Variants of a minibinder against a Saccharopolyspora DUF3558 domain-containing protein

Target sequence: MISDRGERYGYAVTVVRRCALMVPMMLLFTACAEPVTGEPVPAAGFRDEPTTSASTPTASPPEIDPCALLAPEDLAPFGGPAGHPHPDQPFPGACTHPLTNGPANAAAAGFYDPVAAVTERQPGGAAVDVEGRPAWLYCELVDAHQTCTAATSLGPDRSLLTMLTLRDASAADTADHLFGLTTAALRRLSPA

Starting binder sequence: SLEERKAEIARIIEEIREETGRDSIDLLFERLTELGIVKLFLSGPNEPVIIFNTPDGESFYVTRDENGDLVVYTQEEFFAMQ

Predicted structure:
């Protein structure tokens, strides 16, 4: 279990690049009666952000327990859960699941501010699409731990925020795994 | 106690700074392993944060201030700033 080679698992190409095609404003102009409709972010290195710091969460949470957003089976690629989930970590309304595939590795899921607020706070991120929803992805390497975060739109007032931290991992590999976790959590929010 | 553990973590940060000249997260994690099961989760929605969970169910949040120095908060303190 120790030197569980921190190398590729051969799934590096699992993530299909859909971000360039499926963000056209097909539905936006029918739902947009409000002036605060976010502008689409063009692909070419342009970042559009609202001005002021509107970071106060409105807190209109759904009824699902955040610790139920990620099930033990979703965590199997990371060796499964390492003990009990931690509610309200890393922020109120989230749940952190420690992982067994490395020291301090963890996954988290919860409800958070709208995607527009996250893009304002994390301007170095990238616009992506997950399950047809606009999302903002950013990764940060601190010492040996790669943490990728995705804020996926659940409407104008909130996002699903998912996080994955892996020791000795690349941003690309960590983000690829994070998309799998995000998809799993979204499917638990969208009854069939 | 919660305040005693917080002070211990702060003291360890200072020791690492004196020994190495910097605030190192990896060295902090190694030193805090003696406190039991320490789980490190990097990144919060607003800022990078490291979370240390003890076997007693205590949680400590470590982040960098404007000078780049590591600062330890209890969970209550950290959430009050959000």
């Amino acid at each position: 279990m120790i030197s569980d080679r921190g190398e590729r698992y051969g799934y590096a190409v699992t993530v299909v690049r859909r971000c360039a095609l499926m963000v056209p404003m097909m539905l936006l102009f029918t739902a947009c009666a409000e002036p605060v409709t976010g502008e689409p972010v063009p692909a070419a290195g342009f970042r559009d952000e609202p001005t002021t710091s509107a970071s106060t969460p409105t807190a209109s949470p759904p009824e699902i327990d955040p610790c139920a957003l990620l099930a033990p089976e979703d965590l199997a690629p990371f060796g499964g859960p390492a003990g009990h989930p931690h509610p309200d970590q890393p922020f109120p309304g989230a749940c952190t699941h420690p992982l067994t595939n490395g020291p301090a590795n963890a996954a988290a899921a919860g409800f958070y501010d709208p995607v527009a607020a996250v893009t304002e706070r994390q301007p170095g991120g990238a616009a992506v699409d997950v399950e047809g929803r606009p999302a903002w992805l950013y990764c940060e390497l601190v010492d040996a731990h790669q943490t990728c975060t995705a804020a996926t739109s659940l409407g104008p007032d909130r996002s699903l925020l998912t996080m994955l931290t892996l020791r000795d991992a690349s941003a690309a590999d960590t983000a690829d795994h994070l998309f799998g976790l995000t998809t799993a959590a979204l499917r638990r929010l969208s009854p069939a | 106690s919660l305040e005693e553990r917080k002070a211990e973590i702060a003291r360890i940060i200072e020791e690492i700074r004196e020994e190495t000249g910097r605030d190192s997260i990896d060295l902090l994690f190694e030193r805090l392993t003696e406190l039991g099961i320490v789980k490190l989760f990097l990144s919060g929605p607003n800022e990078p944060v490291i979370i240390f969970n003890t076997p007693d169910g205590e949680s400590f949040y470590v982040t960098r201030d404007e000078n780049g120095d590591l600062v330890v908060y209890t969970q209550e303190e950290f959430f009050a700033m959000q």

Every structure and binding outcome here is predicted by computation, not measured.

Is the variant with L42F and I51Q predicted to strengthen or weaken binding to the target?

Result: Predicted to weaken it greatly, so the starting design remains the incumbent. Binder Leu42, on the first strand, rests against target Thr147, and Ile51, on the second, against target Gln89 and Pro90. The variant cannot be placed reliably. Crowding by the ring or the loss of a nonpolar contact could be responsible.

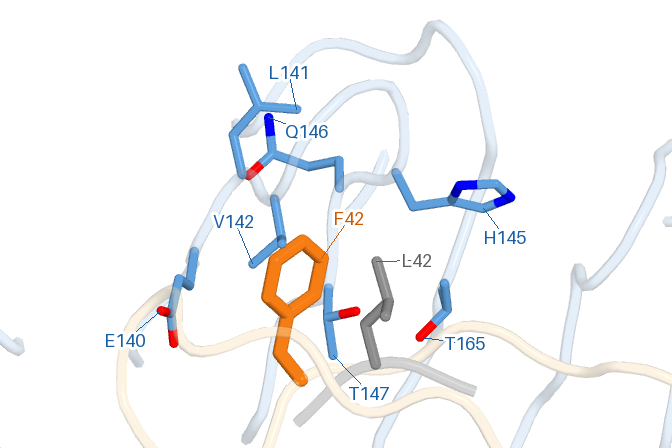
L42F laid onto the earlier pose, with the old side chain gray, the new one orange, and target residues including His145 and Thr147 blue. Each close-up shows one of several predicted models, with close polar atoms joined by dashes; some don't hold up in repeat predictions, and the text doesn't count them.

Which way does predicted affinity move with F41R?

Result: Downward, and the mutation is dropped. Binder Phe41, on the first strand, lies against target Pro90, Thr96, Ala106, Ala108 and Met163. This largely nonpolar patch probably suits a ring better than a charge, though the variant gives no dependable pose to inspect.

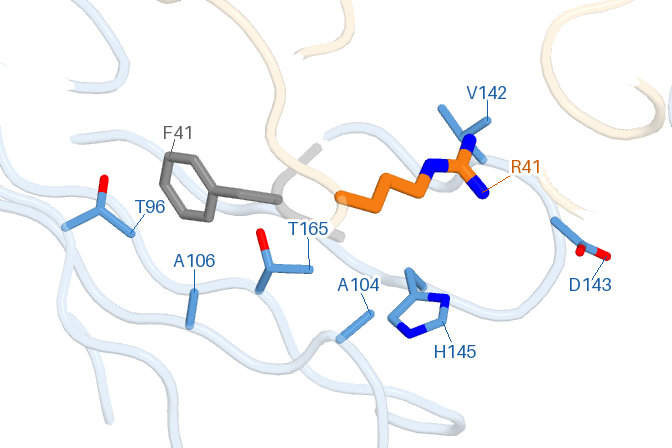
F41R with target residues including Thr96, Ala106 and Asp143.

What is the expected effect of F29W on binding?

Result: Expected to diminish it, so Phe29 stays. From the binder's second helix, this residue leans on target Ala104. Tryptophan may be too bulky there, but the variant's placement is too uncertain to tell.

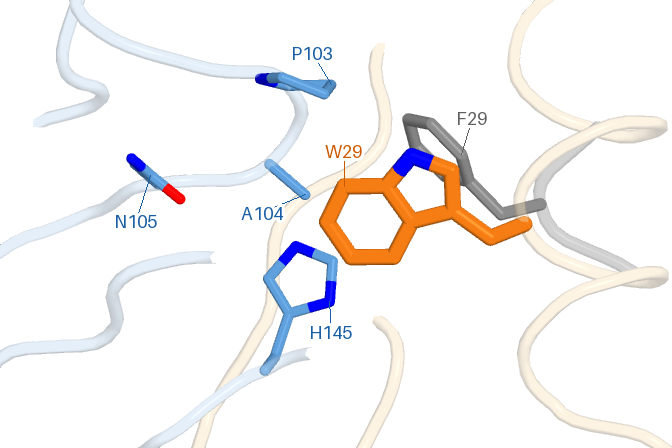
F29W laid onto the earlier pose, near target Pro103, Ala104 and Asn105.

Is F79I predicted to strengthen or weaken binding?

Result: Neither; predicted binding stays about the same, and the incumbent stands. Phe79, on the binder's third helix, covers target Phe91 and Pro92, while isoleucine reaches only Pro92. The binder shifts and loses some packing at its Leu40 and Phe41, apparently at little cost.

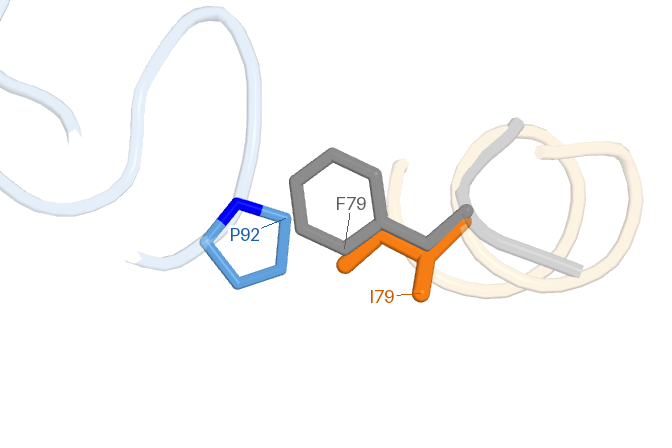
F79I beside target Pro92, with the old binder laid onto the new pose.

In which direction does modelled affinity move with S43M?

Result: Upward, making this variant the incumbent. Binder Ser43, on the first strand, has no lasting target contact, whereas the longer, nonpolar methionine grazes target Pro90 and Met163. The binder repositions, and its Pro45 backbone gains a hydrogen bond to target Tyr138, while its Asp26, Leu40 and Phe41 give up some packing. The benefit may owe as much to this rearrangement as to methionine's own contacts.

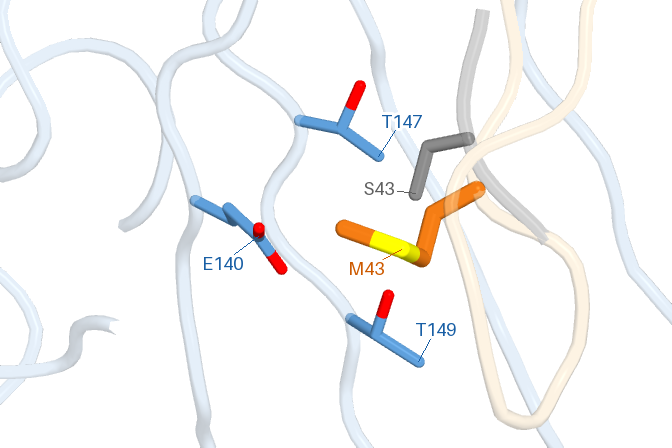
S43M near target Glu140, Thr147 and Thr149, with the old binder laid onto the new pose.

What effect is R64D expected to have on binding?

Result: Essentially none is expected, so Arg64 stays. This residue on the binder's third strand has no regular target partner, and aspartate only brushes target Val15. Although the pose moves, the charge here seems unimportant.

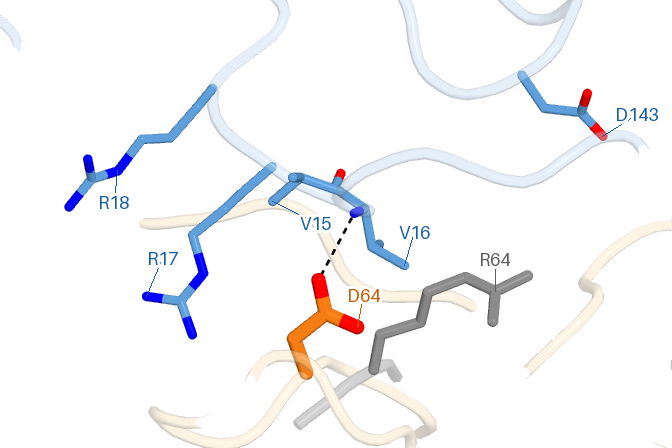
R64D with target residues including Val15, Arg17 and Arg18.

Is the M81F variant predicted to bind more tightly or more loosely?

Result: Predicted to bind more loosely, and it is set aside. Neither side chain at this position on the binder's third helix touches the target consistently, so the contacts do not explain the loss.

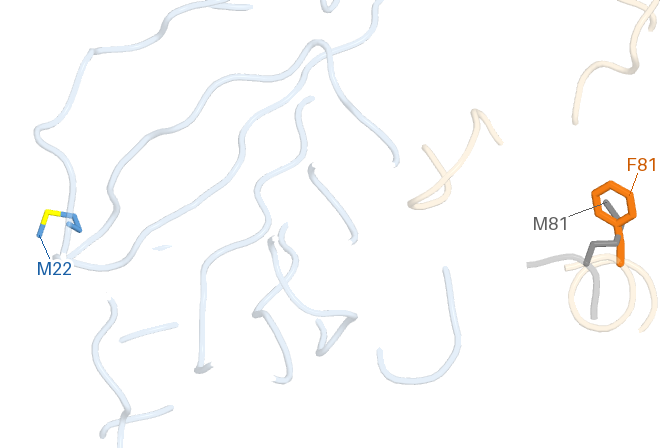
M81F with target Met22.

Where does predicted affinity go with K39V and L42A together?

Result: Upward, and both first-strand mutations join S43M in the incumbent. Binder Lys39 has no stable target contact, but valine settles against target Ala104. Binder Leu42 by now only skims target Thr147 and Thr165, whereas alanine sits against Pro90 and Met163. Binder Phe41 also gains contact with target Ala104, though the hydrogen bond to target Tyr138 is lost. Smaller side chains may let the strand lie closer, but neither mutation can be credited alone.

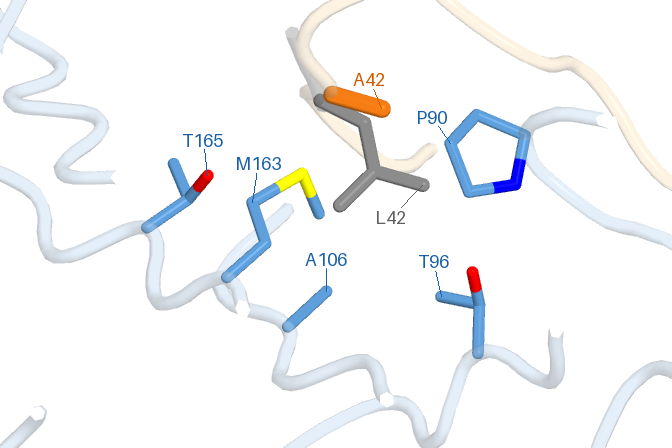
L42A among target residues including Pro90, Met163 and Thr165.

What is the expected effect of combining F41Y and A42I?

Result: Little change in binding is expected, and neither is kept. Binder Phe41 lies against target Ala104, His145 and Thr165, with its backbone hydrogen-bonded to Ala104 and Thr165. Tyrosine instead meets target His86, Thr96, Pro98, Ala104 and Ala106, and hydrogen-bonds to Gln89. At binder position 42, isoleucine trades target Pro90 and Met163 for His145 and takes over the backbone bond to Thr165. Binder Met43 gains packing while Asn53 and Tyr61 lose contacts, so the changes may roughly cancel.

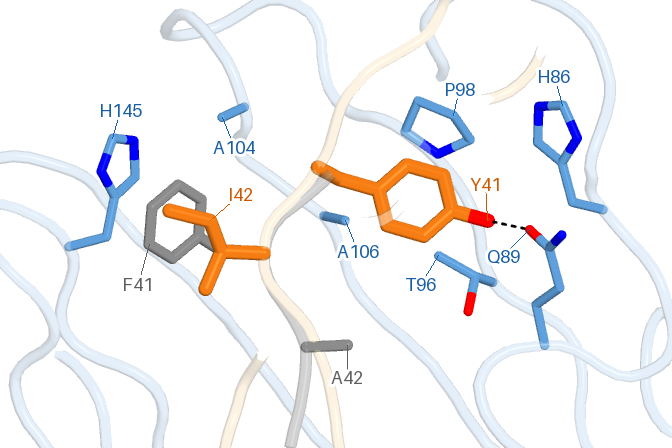
F41Y and A42I with target residues including His86, Gln89 and His145.

Are N46D and P48M together predicted to strengthen or weaken binding?

Result: Predicted to weaken it sharply, so both are discarded. Binder loop residue 46 only grazes target Arg121 and Gln122 in either form. Binder Pro48, on the second strand, fits against target Glu140 and Val142, whereas methionine scarcely reaches Val142. The binder moves, gaining hydrogen bonds from its second helix but losing those from the Phe41 backbone. Proline's rigidity may help position the neighbouring strand, although its role cannot be separated from that of N46D.

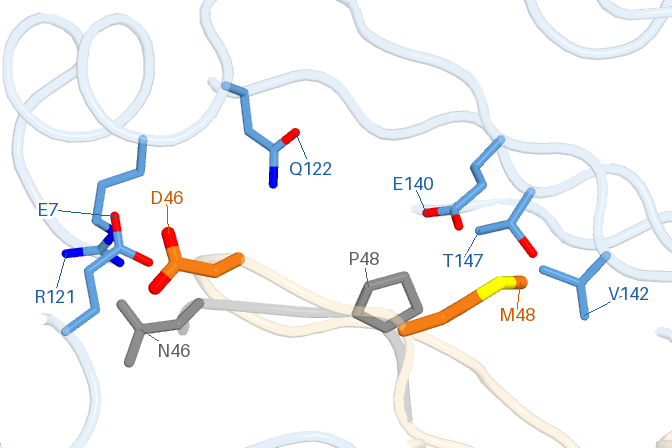
N46D and P48M near target Arg121, Gln122, Glu140 and Val142, with the old binder laid onto the new pose.

Which way does computed affinity move when F41R is made in the current incumbent?

Result: Upward, and the mutation is carried forward. Binder Arg41 keeps phenylalanine's backbone hydrogen bonds to target Ala104 and Thr165, and adds a salt bridge to Asp143 and a hydrogen bond to His145. Binder Asp26 also no longer sits close to the like-charged target Asp143, and binder Phe79 picks up target Pro90.

The same mutation hurts the starting design, where position 41 faces a nonpolar patch. With S43M, K39V and L42A in place, it lies beside target His145 and within reach of an acid, which plausibly explains the reversal.

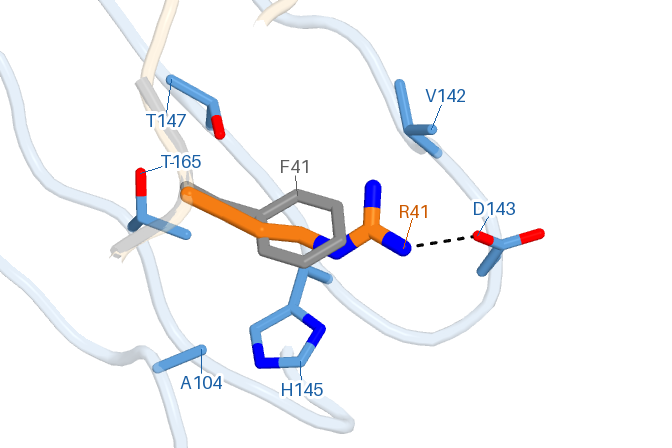
F41R with target residues including Ala104, Asp143, His145 and Thr165.

What is F52L expected to do to binding?

Result: Expected to enhance it, and it enters the incumbent. Neither residue at this second-strand position has a persistent target contact, but binder Tyr61 gains a hydrogen bond to the backbone of target Pro90. The effect is probably indirect, perhaps through repacking within the binder.

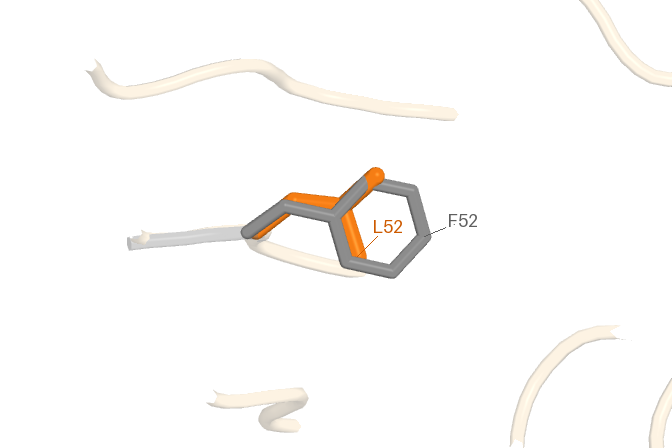
F52L, with no target residue close enough to be drawn.

Is R41A predicted to strengthen or weaken binding?

Result: Neither; predicted binding is about level, and Arg41 is retained. Alanine loses the salt bridge to target Asp143 and some packing, yet still touches target His145 and keeps the backbone hydrogen bonds to Ala104 and Thr165. This suggests that the backbone matters most here, and cautions against crediting the earlier gain to the salt bridge alone.

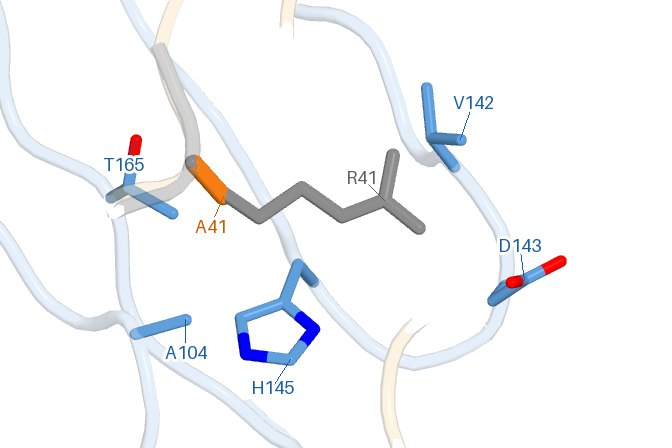
R41A with target residues including Ala104, Asp143 and His145.

In which direction does predicted affinity move with E66R?

Result: Nowhere much, and the incumbent holds. Neither glutamate nor arginine in this binder loop engages the target steadily, which fits the indifference to reversing the charge.

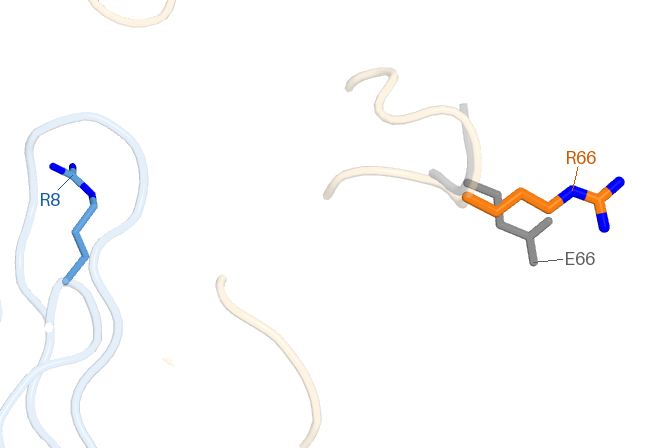
E66R with target Arg8.

What is the expected effect of A42R with Q75K?

Result: Expected to diminish binding severely, so neither is adopted. Binder Ala42 nestles against target Pro90 and Met163, and Gln75, on the third helix, hydrogen-bonds to target Gln89. No trustworthy pose emerges for the variant. A long, charged arginine seems ill suited to that nonpolar spot, and lysine's side chain cannot accept a hydrogen bond as glutamine's can, so either could contribute.

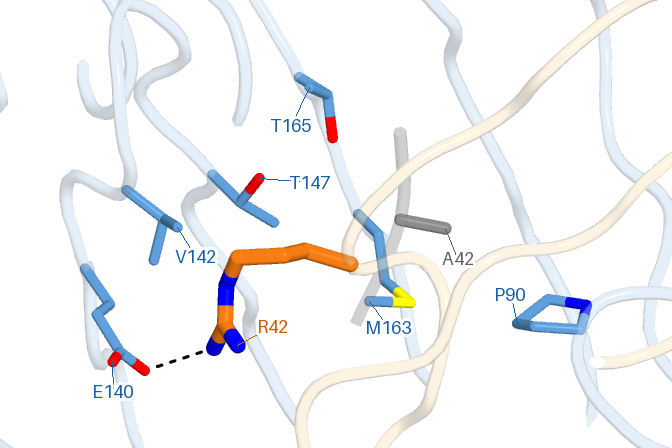
A42R with target residues including Pro90, Glu140 and Met163.

Is the F79Y variant predicted to strengthen or weaken binding?

Result: Neither; predicted binding hardly changes, and Phe79 stays. Tyrosine keeps the ring against target Phe91 and Pro92 and adds a hydrogen bond to the backbone of Asp88. However, it loses contact with target Pro90, and binder Tyr61 loses its hydrogen bond to that residue, which may offset the gain.

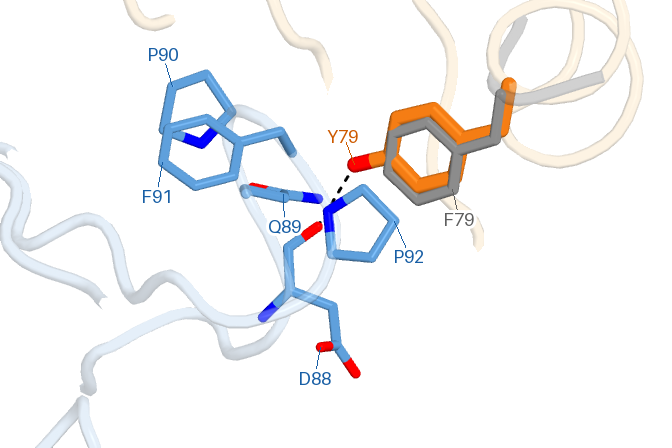
F79Y with target residues including Asp88, Pro90, Phe91 and Pro92.

The best design overall carries K39V, F41R, L42A, S43M and F52L, and is predicted to bind far better than the start, with a confidently modelled interface.

Final binder sequence: SLEERKAEIARIIEEIREETGRDSIDLLFERLTELGIVVLRAMGPNEPVIILNTPDGESFYVTRDENGDLVVYTQEEFFAMQ

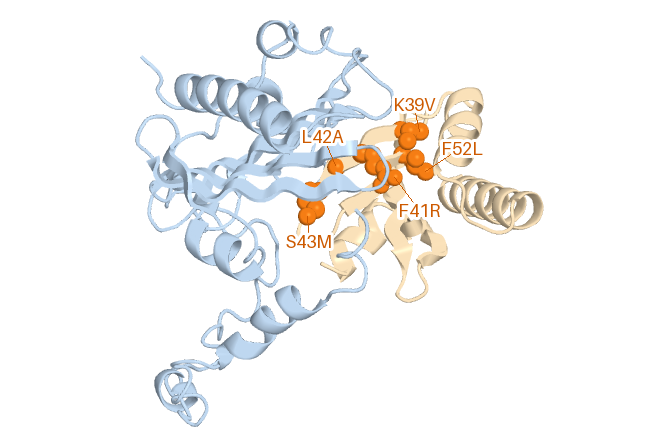
The whole final complex, with the target pale blue, the binder pale orange, and side chains that differ from the start as orange spheres.

The predictions favor a binder whose first strand lies along the target, with the backbone of position 41 hydrogen-bonded to target Ala104 and Thr165. In that arrangement arginine does better than phenylalanine, and alanine serves about as well as arginine. Nonpolar binder residues surround it: Leu40 against target Pro98 and Ala106, a small Ala42 against Pro90 and Met163, and Met43 against Tyr138. Valine at 39 is favored together with Ala42, and leucine at 52 helps without a direct contact.

Elsewhere, the favored design covers the target loop from Gln89 to Pro92 with binder Ile51, Tyr61 and Phe79, the last replaceable by isoleucine or tyrosine where tested. The binder's polar Asn53, Ser59 and Gln75 hydrogen-bond to target Gln89, and its Pro48 sits against target Glu140 and Val142. The predictions disfavor tryptophan at 29, phenylalanine at 81, and arginine at 41 while that position faces the nonpolar patch. They most strongly disfavor three pairs whose members are untested alone: L42F with I51Q, N46D with P48M, and A42R with Q75K.